# Antibody Fv variants against a bacterial DUF4240 domain-containing protein

Target, a bacterial DUF4240 domain-containing protein: MDEATFWYLLAQAIELTEEKLEQKQVAEFQDLELANLKKLLSKLGEDELVGFQEIVDYLMDQAYTWPLWGAGYLIRGGLSDDEFTYFRAGLIMRGKEVYEGALSEPDSLADVPEILPCEDFLYLACETYEERSGDGAIYERYRETINLEPAGEPFDEDDETHLRETYPRLWDLYSQE

Starting Fv, numbered sequentially along each chain: VH: EVQLVESGGGLVQPGGSLRLSCAASGFKIKRYDIHWVRQAPGKGLEWVASISSLNKRTSYADSVKGRFTISADTSKNTAYLQMNSLRAEDTAVYYCARRYDKFFGYWGQGTLVTVSS VL: DIQMTQSPSSLSASVGDRVTITCRASQSISIFLAWYQQKPGKAPKLLIYSASRLLSGVPSRFSGSRSGTDFTLTISSLQPEDFATYYCQQNVNGPFTFGQGTKVEIK

Co-folded model of the target and the binder:
């Protein structure tokens, strides 16, 4: 599966969800989007499911950056490393344009409804594979490593001047006076 | 380089107290969950306690609840395990670890606690 | 609490052998199983997370797999530096329970 096909599947899940819900209904939208995506994945072959999971892992690693963590920190009112993992999953669920915009300019997340964590997204393709095949062979078909440290320059949550200057729109929306 | 260094282990009598330290370097502990895991001589690994410095949440294994207290001093970049009312079964090497998502990626070298009369 | 049953408790093998270690969870833990290597007098070292994913810098002769609640660590060609005790660990909920360990000895 190539990345264009991956994003096309995400866009289809979003469109199906928009038939019933508005994106401002963030939690309900995300739950239904996840269910719709699972239905789309259930139609894929085993090789395509492996490919889908590989792209999820790649996008998760590309989003493991200090600048994005700082934005997530402001949006969520604090964000540990584990919470940042699930935040990045929720970000991917928002589609290609939101994802790429956030990586290049994290303050752009001021233009979309609050990003919520979505841990279940990380396991969706593997779970779909296992339900259909009855075995765990997908876990032997790919080997990926992770970075334990984010890329880029660390932020300091105690440096309010830096946070306000780096994320002016998110600061105005999510910070408390 | 990420490092965790435990200290404060030693010999103590039953009913006594010790305070273990986990000094972190290469990262700020306020951004991560810190865990204590112990290993009795010749035995397997047992999770003991955790702290999230960001939200101040703590958690304990039933075997130590009410006797052990985990804490952190972010200005010293150090986590602590206060162990009170120690018992012979608390004899172990105590490790601190940094949890990353669903695993413990960084571990200290361990410090030995011996509870014996 | 989730119980992790690890087998065998020990094994002997020669350099170059394929070694397989298994771990069974008492209930579903999804993919949230880690494998650790521990040498005498040392802290555990992470090898594999999420059932099958190698940590960066871990030799490719190590692999992990899952079938339901049964998990497997495989060493495809045992090396002298691989004799150690291996532990599985579930990472779904605290207490984050470990298997009892498997000691791998070289003949």
């Amino acid at each position: 599966m190539d990345e264009a096909t991956f994003w096309y599947l995400l866009a289809q899940a979003i469109e199906l969800t928009e038939e019933k819900l508005e994106q401002k209904q963030v939690a309900e939208f995300q739950d239904l989007e996840l269910a719709n995506l699972k239905k789309l994945l259930s139609k894929l072959g085993e090789d395509e499911l492996v490919g889908f999971q590989e792209i999820v892992d790649y996008l998760m690693d590309q989003a493991y950056t200090w600048p994005l963590w700082g934005a997530g920190y402001l949006i969520r009112g604090g964000l540990s490393d584990d919470e940042f993992t699930y935040f990045r999953a929720g970000l991917i669920m928002r589609g290609k344009e939101v994802y790429e915009g956030a990586l290049s300019e994290p303050d752009s997340l001021a233009d979309v409804p609050e990003i919520l964590p979505c841990e279940d997204f990380l396991y969706l393709a593997c779970e779909t594979y296992e339900e259909r095949s009855g075995d765990g062979a997908i876990y032997e078909r790919y080997r990926e490593t992770i970075n334990l440290e984010p890329a880029g320059e660390p932020f300091d949550e105690d440096d309010e001047t830096h946070l306000r200057e780096t994320y002016p729109r998110l600061w105005d929306l999510y910070s408390q006076e | 380089e990420v490092q965790l260094v435990e200290s404060g282990g030693g010999l103590v009598q039953p009913g006594g107290s010790l305070r273990l330290s986990c000094a972190a370097s290469g990262f700020k502990i306020k951004r991560y969950d810190i865990h204590w895991v112990r290993q009795a001589p010749g035995k397997g690994l047992e999770w003991v306690a955790s702290i999230s410095s960001l939200n101040k949440r703590t958690s304990y294994a039933d075997s130590v609840k009410g006797r052990f207290t985990i804490s952190a001093d972010t200005s010293k970049n150090t986590a602590y395990l206060q162990m009170n009312s120690l018992r012979a079964e608390d004899t172990a090497v105590y490790y601190c670890a940094r949890r990353y998502d669903k695993f413990f990626g960084y571990w200290g070298q361990g410090t030995l606690v011996t509870v014996s009369s | 609490d989730i119980q992790m049953t690890q087998s065998p408790s020990s094994l002997s093998a020669s350099v170059g052998d394929r070694v397989t270690i298994t771990c069974r969870a008492s209930q579903s833990i999804s993919i949230f199983l880690a494998w650790y290597q521990q040498k005498p007098g040392k802290a555990p070292k992470l090898l594999i997370y999420s059932a099958s994913r190698l940590l960066s810098g871990v030799p490719s002769r190590f692999s992990g797999s899952r079938s339901g609640t049964d998990f497997t660590l495989t060493i495809s060609s045992l090396q002298p530096e691989d004799f150690a005790t291996y532990y599985c660990q579930q990472n779904v909920n605290g207490p984050f329970t470990f298997g009892q360990g498997t000691k791998v000895e070289i003949k």

All structures and outcomes here were computationally predicted, and binding was never measured.

## Heavy-chain loops and neighbouring light-chain contacts

Round 1 put aspartate in place of heavy Phe103 and methionine in place of light Leu54, and predicted affinity was lower. Heavy Phe103 had rested against target Ile146 and Leu148, whereas light Leu54 had no consistent partner. The variant could not be placed reliably on the target. A charge facing that hydrophobic patch was the likelier cause, although the changes were not separated.

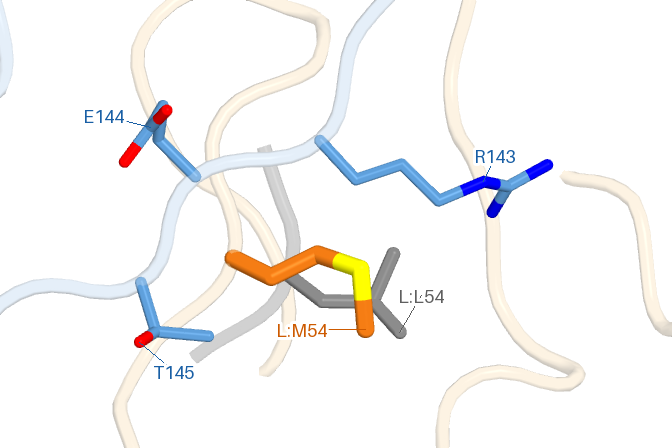
Methionine (orange) in place of light Leu54 (gray), with target Arg143, Glu144 and Thr145 (blue). Each close-up shows one of several predicted models, with close polar atoms joined by dashes; the description keeps to bonds found in a majority of the models.

Round 2, with arginine in place of heavy Leu54, gave a poorer predicted binder. This CDR-H2 leucine had lain along target Gly78, Leu79 and Ser80. A long, charged side chain may suit that stretch badly, but the new binding mode was too uncertain to tell.

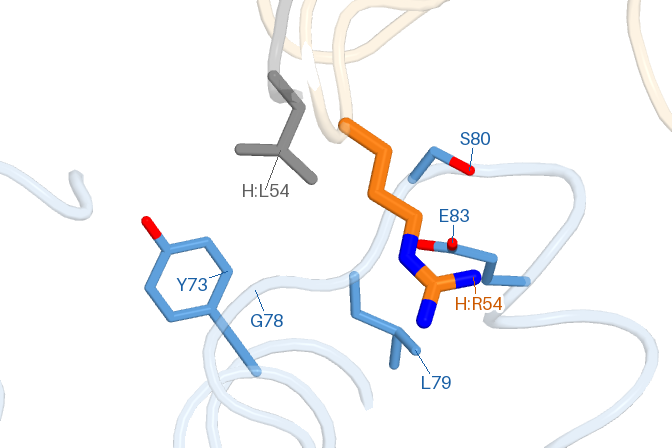
Arginine in place of heavy Leu54, overlaid on the earlier pose beside target Gly78, Leu79 and Ser80.

In round 3, phenylalanine in place of heavy Arg98 was expected to reduce affinity. The arginine had formed a salt bridge with target Glu149 and a hydrogen bond to the backbone of target Leu148. A phenyl ring can supply neither, which may be why no dependable complex emerged.

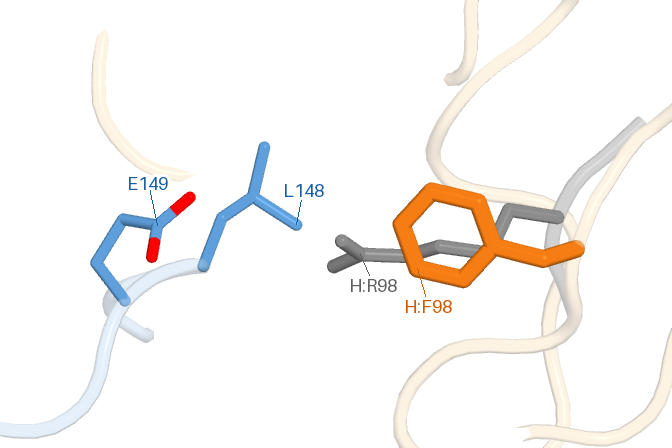
Phenylalanine in place of heavy Arg98, with target Leu148 and Glu149.

Round 4 combined alanine in place of heavy Leu54 with tyrosine in place of light Phe32, and the modelled interface deteriorated. Alanine offered less surface for the target Gly78–Ser80 loop, while tyrosine added a hydroxyl to a ring that had leaned on target Tyr123. The variant's placement was uncertain, and either change could have been responsible.

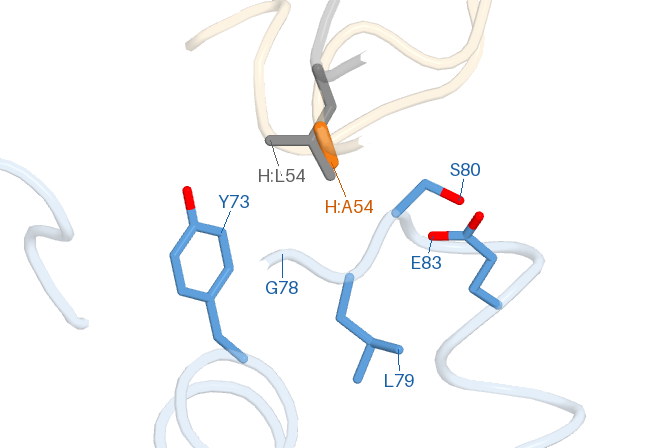
Alanine in place of heavy Leu54, with target Gly78, Leu79 and Ser80.

Round 5 introduced leucine in place of light Phe32 and aspartate in place of light Tyr49, a pairing expected to hurt. The original rings had met target Tyr123 and Ile146, respectively. Lost aromatic packing was a plausible cause, though the new contacts could not be established. The starting Fv remained the working design.

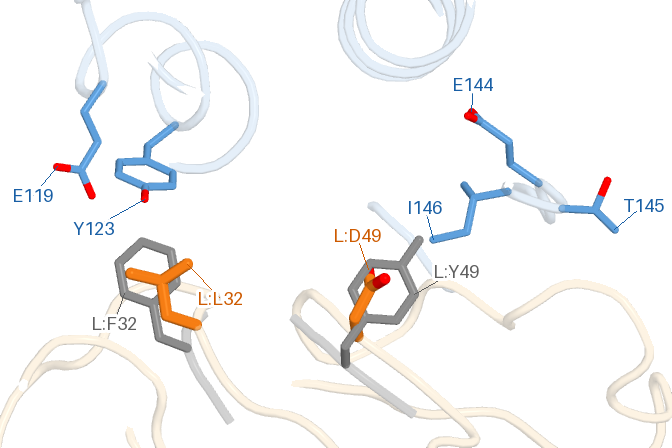
Leucine in place of light Phe32 and aspartate in place of light Tyr49, with target Tyr123 and Ile146.

## CDR-L2 and CDR-H3

In round 6, proline in place of light Arg53 and threonine in place of light Ser56 left predicted affinity about the same. The arginine had paired with target Asp57 and both packed against and hydrogen-bonded to target Tyr142; proline only grazed target Glu144. New hydrogen bonds may have compensated, running from light Thr56 to the backbone of target Ile146 and between the backbones of light Leu54 and target Glu144. Neither change was kept.

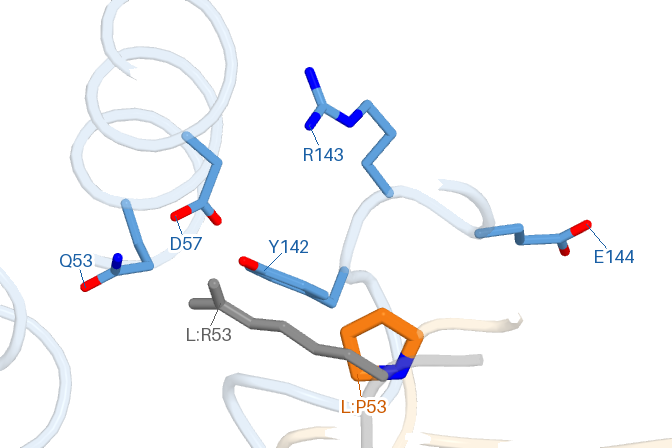
Proline in place of light Arg53, with target Asp57, Tyr142 and Glu144.

Round 7 put lysine in place of heavy Arg99 and histidine in place of heavy Tyr100, and predicted affinity was far higher. Lysine preserved the salt bridge to target Asp82. The tyrosine had contacted target Tyr64, Asp81, Ile146 and Leu148 and hydrogen-bonded to the backbone of target Asn147. The smaller histidine stayed against target Tyr64 and Leu148 and gained a hydrogen bond to target Asp81. A close like-charge approach between heavy Asp101 and target Asp82 also disappeared. A better fit to these target aspartates probably helped, although neither change was tested alone. Both entered the working design.

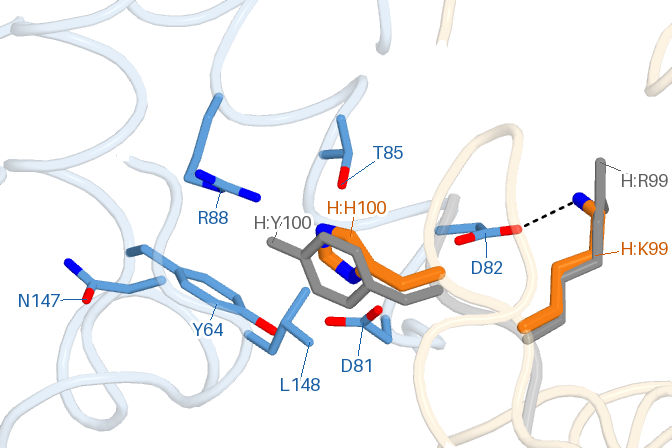
Lysine in place of heavy Arg99 and histidine in place of heavy Tyr100, with target Tyr64, Asp81 and Asp82.

With asparagine in place of heavy His100, round 8 produced a far poorer predicted binder. Asparagine kept the hydrogen bond to target Asp81 but lost the packing against target Tyr64 and Leu148, and the charge of heavy Asp101 again lay near target Asp82. The hydrogen bond alone was apparently insufficient.

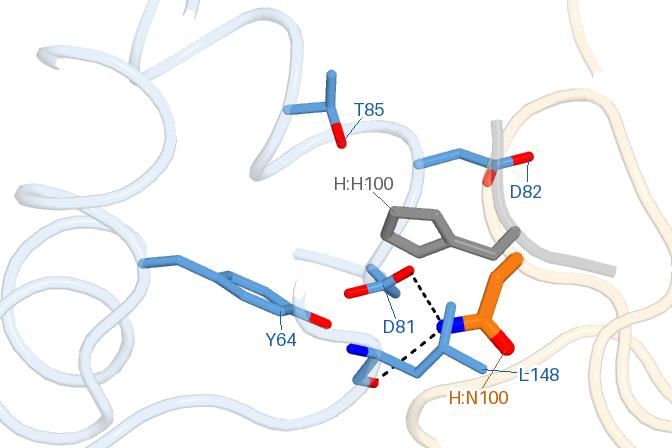
Asparagine in place of heavy His100, with target Tyr64, Asp81 and Leu148.

Round 9 tested serine in place of light Arg53, which was expected to hurt. In the working design, this arginine formed salt bridges with target Asp57 and Glu144 and lay against target Tyr139. Serine reached only target Glu144, touching it and hydrogen-bonding to its backbone, while light Leu55 gained contact with target Leu148. Lost charge pairing may have mattered, though round 6 suggested that the arginine's loss could be offset in another setting.

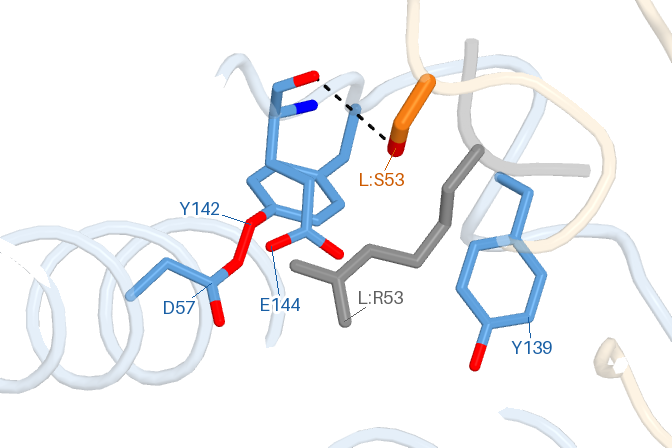
Serine in place of light Arg53, with target Asp57, Tyr139 and Glu144.

In round 10, asparagine stood in place of both heavy Leu54 and heavy His100, and the modelled interface deteriorated sharply. Heavy Asn54 lost hold of the target Gly78–Ser80 loop. Heavy Asn100 again bonded to target Asp81 without the ring's packing, and the like-charge approach to target Asp82 returned. Given round 8, losing the histidine could have accounted for a decline this large.

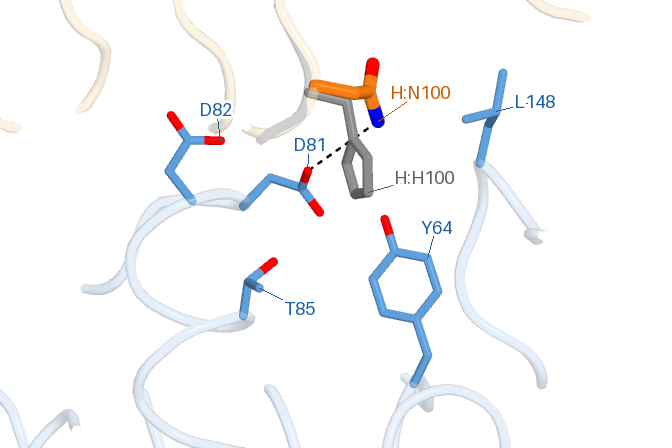
Asparagine in place of heavy His100, with target Tyr64, Asp81, Asp82 and Leu148.

Round 11 paired phenylalanine in place of heavy His100 with methionine in place of heavy Phe103; predicted affinity was much lower. Heavy Phe100 covered target Tyr64, Asp81, Ile146 and Leu148, as the original tyrosine had, but made no hydrogen bond, and the like-charge approach to target Asp82 reappeared. Heavy Met103 retained target Ile146 but lost target Leu148. The result fitted a preference for a polar ring at heavy position 100, although methionine may have contributed.

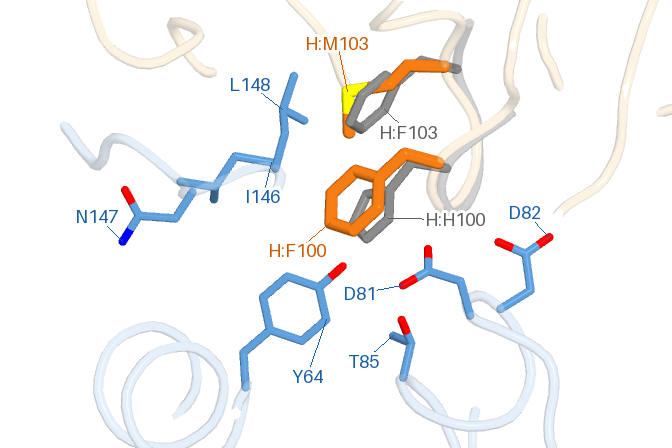
Phenylalanine in place of heavy His100 and methionine in place of heavy Phe103, with target Tyr64, Asp81, Ile146 and Leu148.

Aspartate in place of light Ser52, in round 12, was expected to reduce affinity. Contact at this position moved from target Glu140 to target Tyr139, and heavy His100 exchanged packing against target Leu148 for target Asp81. These shifts did not clearly explain the result, though repulsion from target Glu140 was possible.

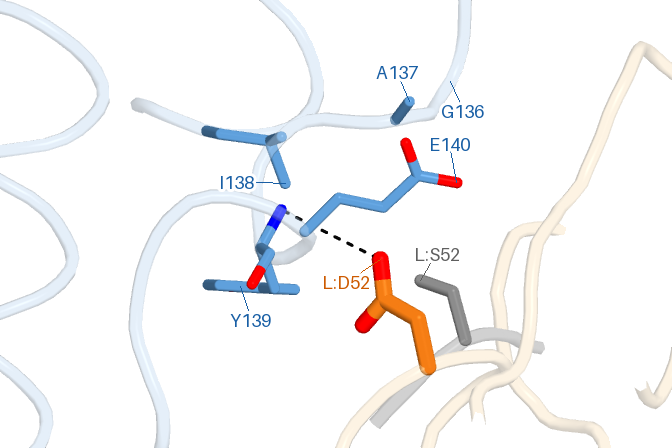
Aspartate in place of light Ser52, with target Tyr139 and Glu140.

## CDR-H1 and the target's aromatic patch

Round 13 brought tryptophan in place of heavy Arg31 and asparagine in place of heavy Leu54, with predicted affinity essentially unchanged. The arginine had rested on target Trp66 and Trp69, hydrogen-bonded to the backbone of target Phe155 and formed a salt bridge with target Glu157. Tryptophan gave up those polar links but extended the packing to target Tyr73, Leu79, Phe155 and Glu157. Meanwhile, heavy Asn54 only brushed the target, and heavy Lys30 lost its salt bridge to target Asp158. Gains and losses may have cancelled, and the working design stayed as in round 7.

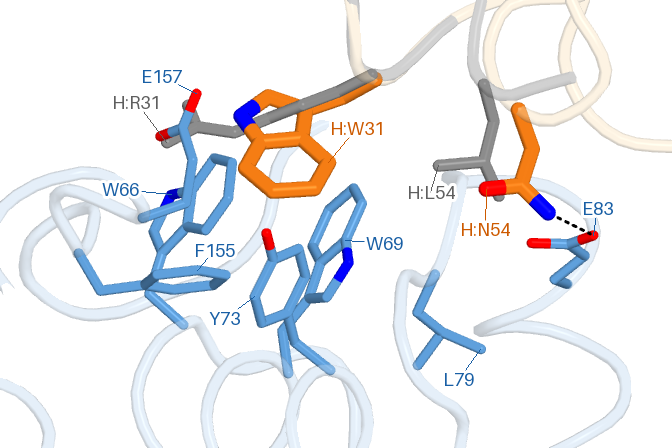
Tryptophan in place of heavy Arg31 and asparagine in place of heavy Leu54, with target Trp66, Trp69, Tyr73 and Leu79.

In round 14, with leucine in place of heavy Arg31, the modelled interface improved. Leucine kept the contacts with target Trp66 and Trp69 and the backbone hydrogen bond to target Asp81, and it also reached target Tyr73. A nonpolar fit among these rings seemed to outweigh the lost links to target Phe155 and Glu157. Elsewhere, heavy Asn55 gained a hydrogen bond to target Glu83, and target Leu148 now met light Leu55 instead of heavy His100. The change was carried forward.

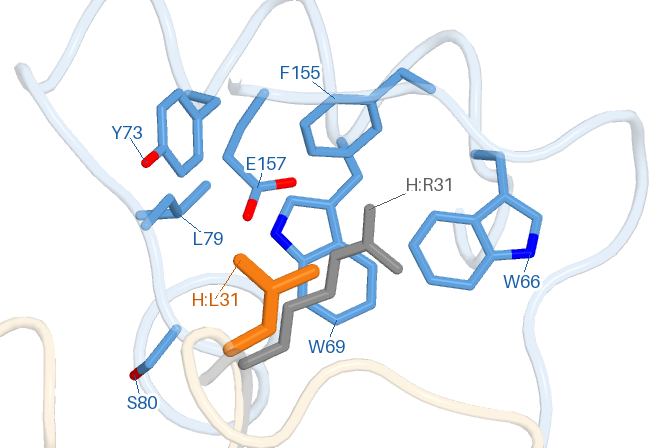
Leucine in place of heavy Arg31, with target Trp66, Trp69 and Tyr73.

Round 15 put arginine in place of heavy Leu31 and phenylalanine in place of light Leu54, giving a poorer predicted binder. Arginine recovered its links to target Phe155 and Glu157 but left target Tyr73, and heavy Asn55 lost its bond to target Glu83. Light Phe54 settled against target Arg143, which leucine had only skimmed, while light Arg53 lost its polar links to target Tyr142 and Glu144. Reversing round 14 probably explained at least part of the decline; the phenylalanine's own effect was unresolved.

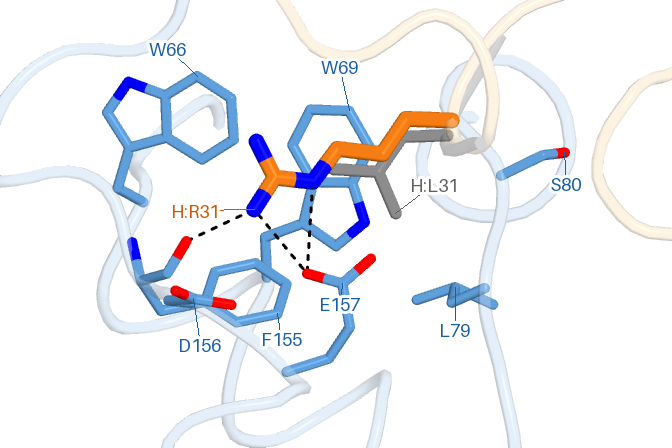
Arginine in place of heavy Leu31, with target Trp66, Trp69, Phe155 and Glu157.

## The interface as a whole

The best design was that of round 14, carrying heavy Leu31, Lys99 and His100. It was a far better predicted binder than the starting Fv.

Final Fv: VH: EVQLVESGGGLVQPGGSLRLSCAASGFKIKLYDIHWVRQAPGKGLEWVASISSLNKRTSYADSVKGRFTISADTSKNTAYLQMNSLRAEDTAVYYCARKHDKFFGYWGQGTLVTVSS VL: DIQMTQSPSSLSASVGDRVTITCRASQSISIFLAWYQQKPGKAPKLLIYSASRLLSGVPSRFSGSRSGTDFTLTISSLQPEDFATYYCQQNVNGPFTFGQGTKVEIK

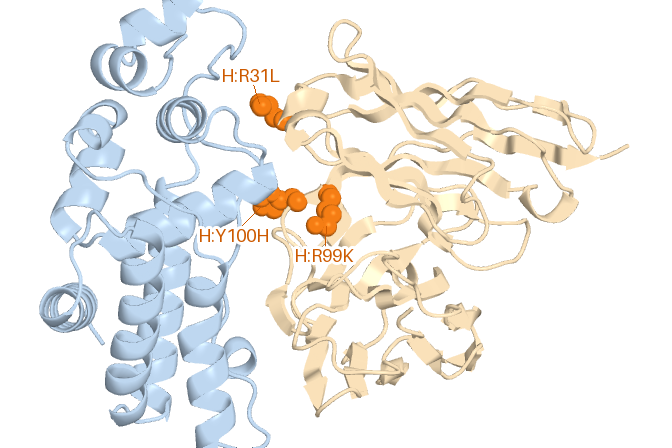
The final complex, with the target in pale blue, the Fv in pale orange and side chains differing from the start as orange spheres.

The predictions most clearly favored histidine at heavy position 100, a small polar ring able to lie against target Tyr64 while hydrogen-bonding to target Asp81, alongside a positive charge at heavy position 99 for target Asp82. They also favored leucine over arginine at heavy position 31, facing target Trp66, Trp69 and Tyr73.

Around these sites, the predictions supported keeping hydrophobic heavy Leu54 beside target Leu79, heavy Arg98 opposite target Glu149 and, less strictly, light Arg53 near target Asp57 and Glu144. Aromatic rings at heavy position 103 and light positions 32 and 49 appeared useful, though only paired changes tested them. The predictions disfavored asparagine at heavy position 100, arginine at heavy position 54, and new aspartates facing this acidic target or its hydrophobic patches.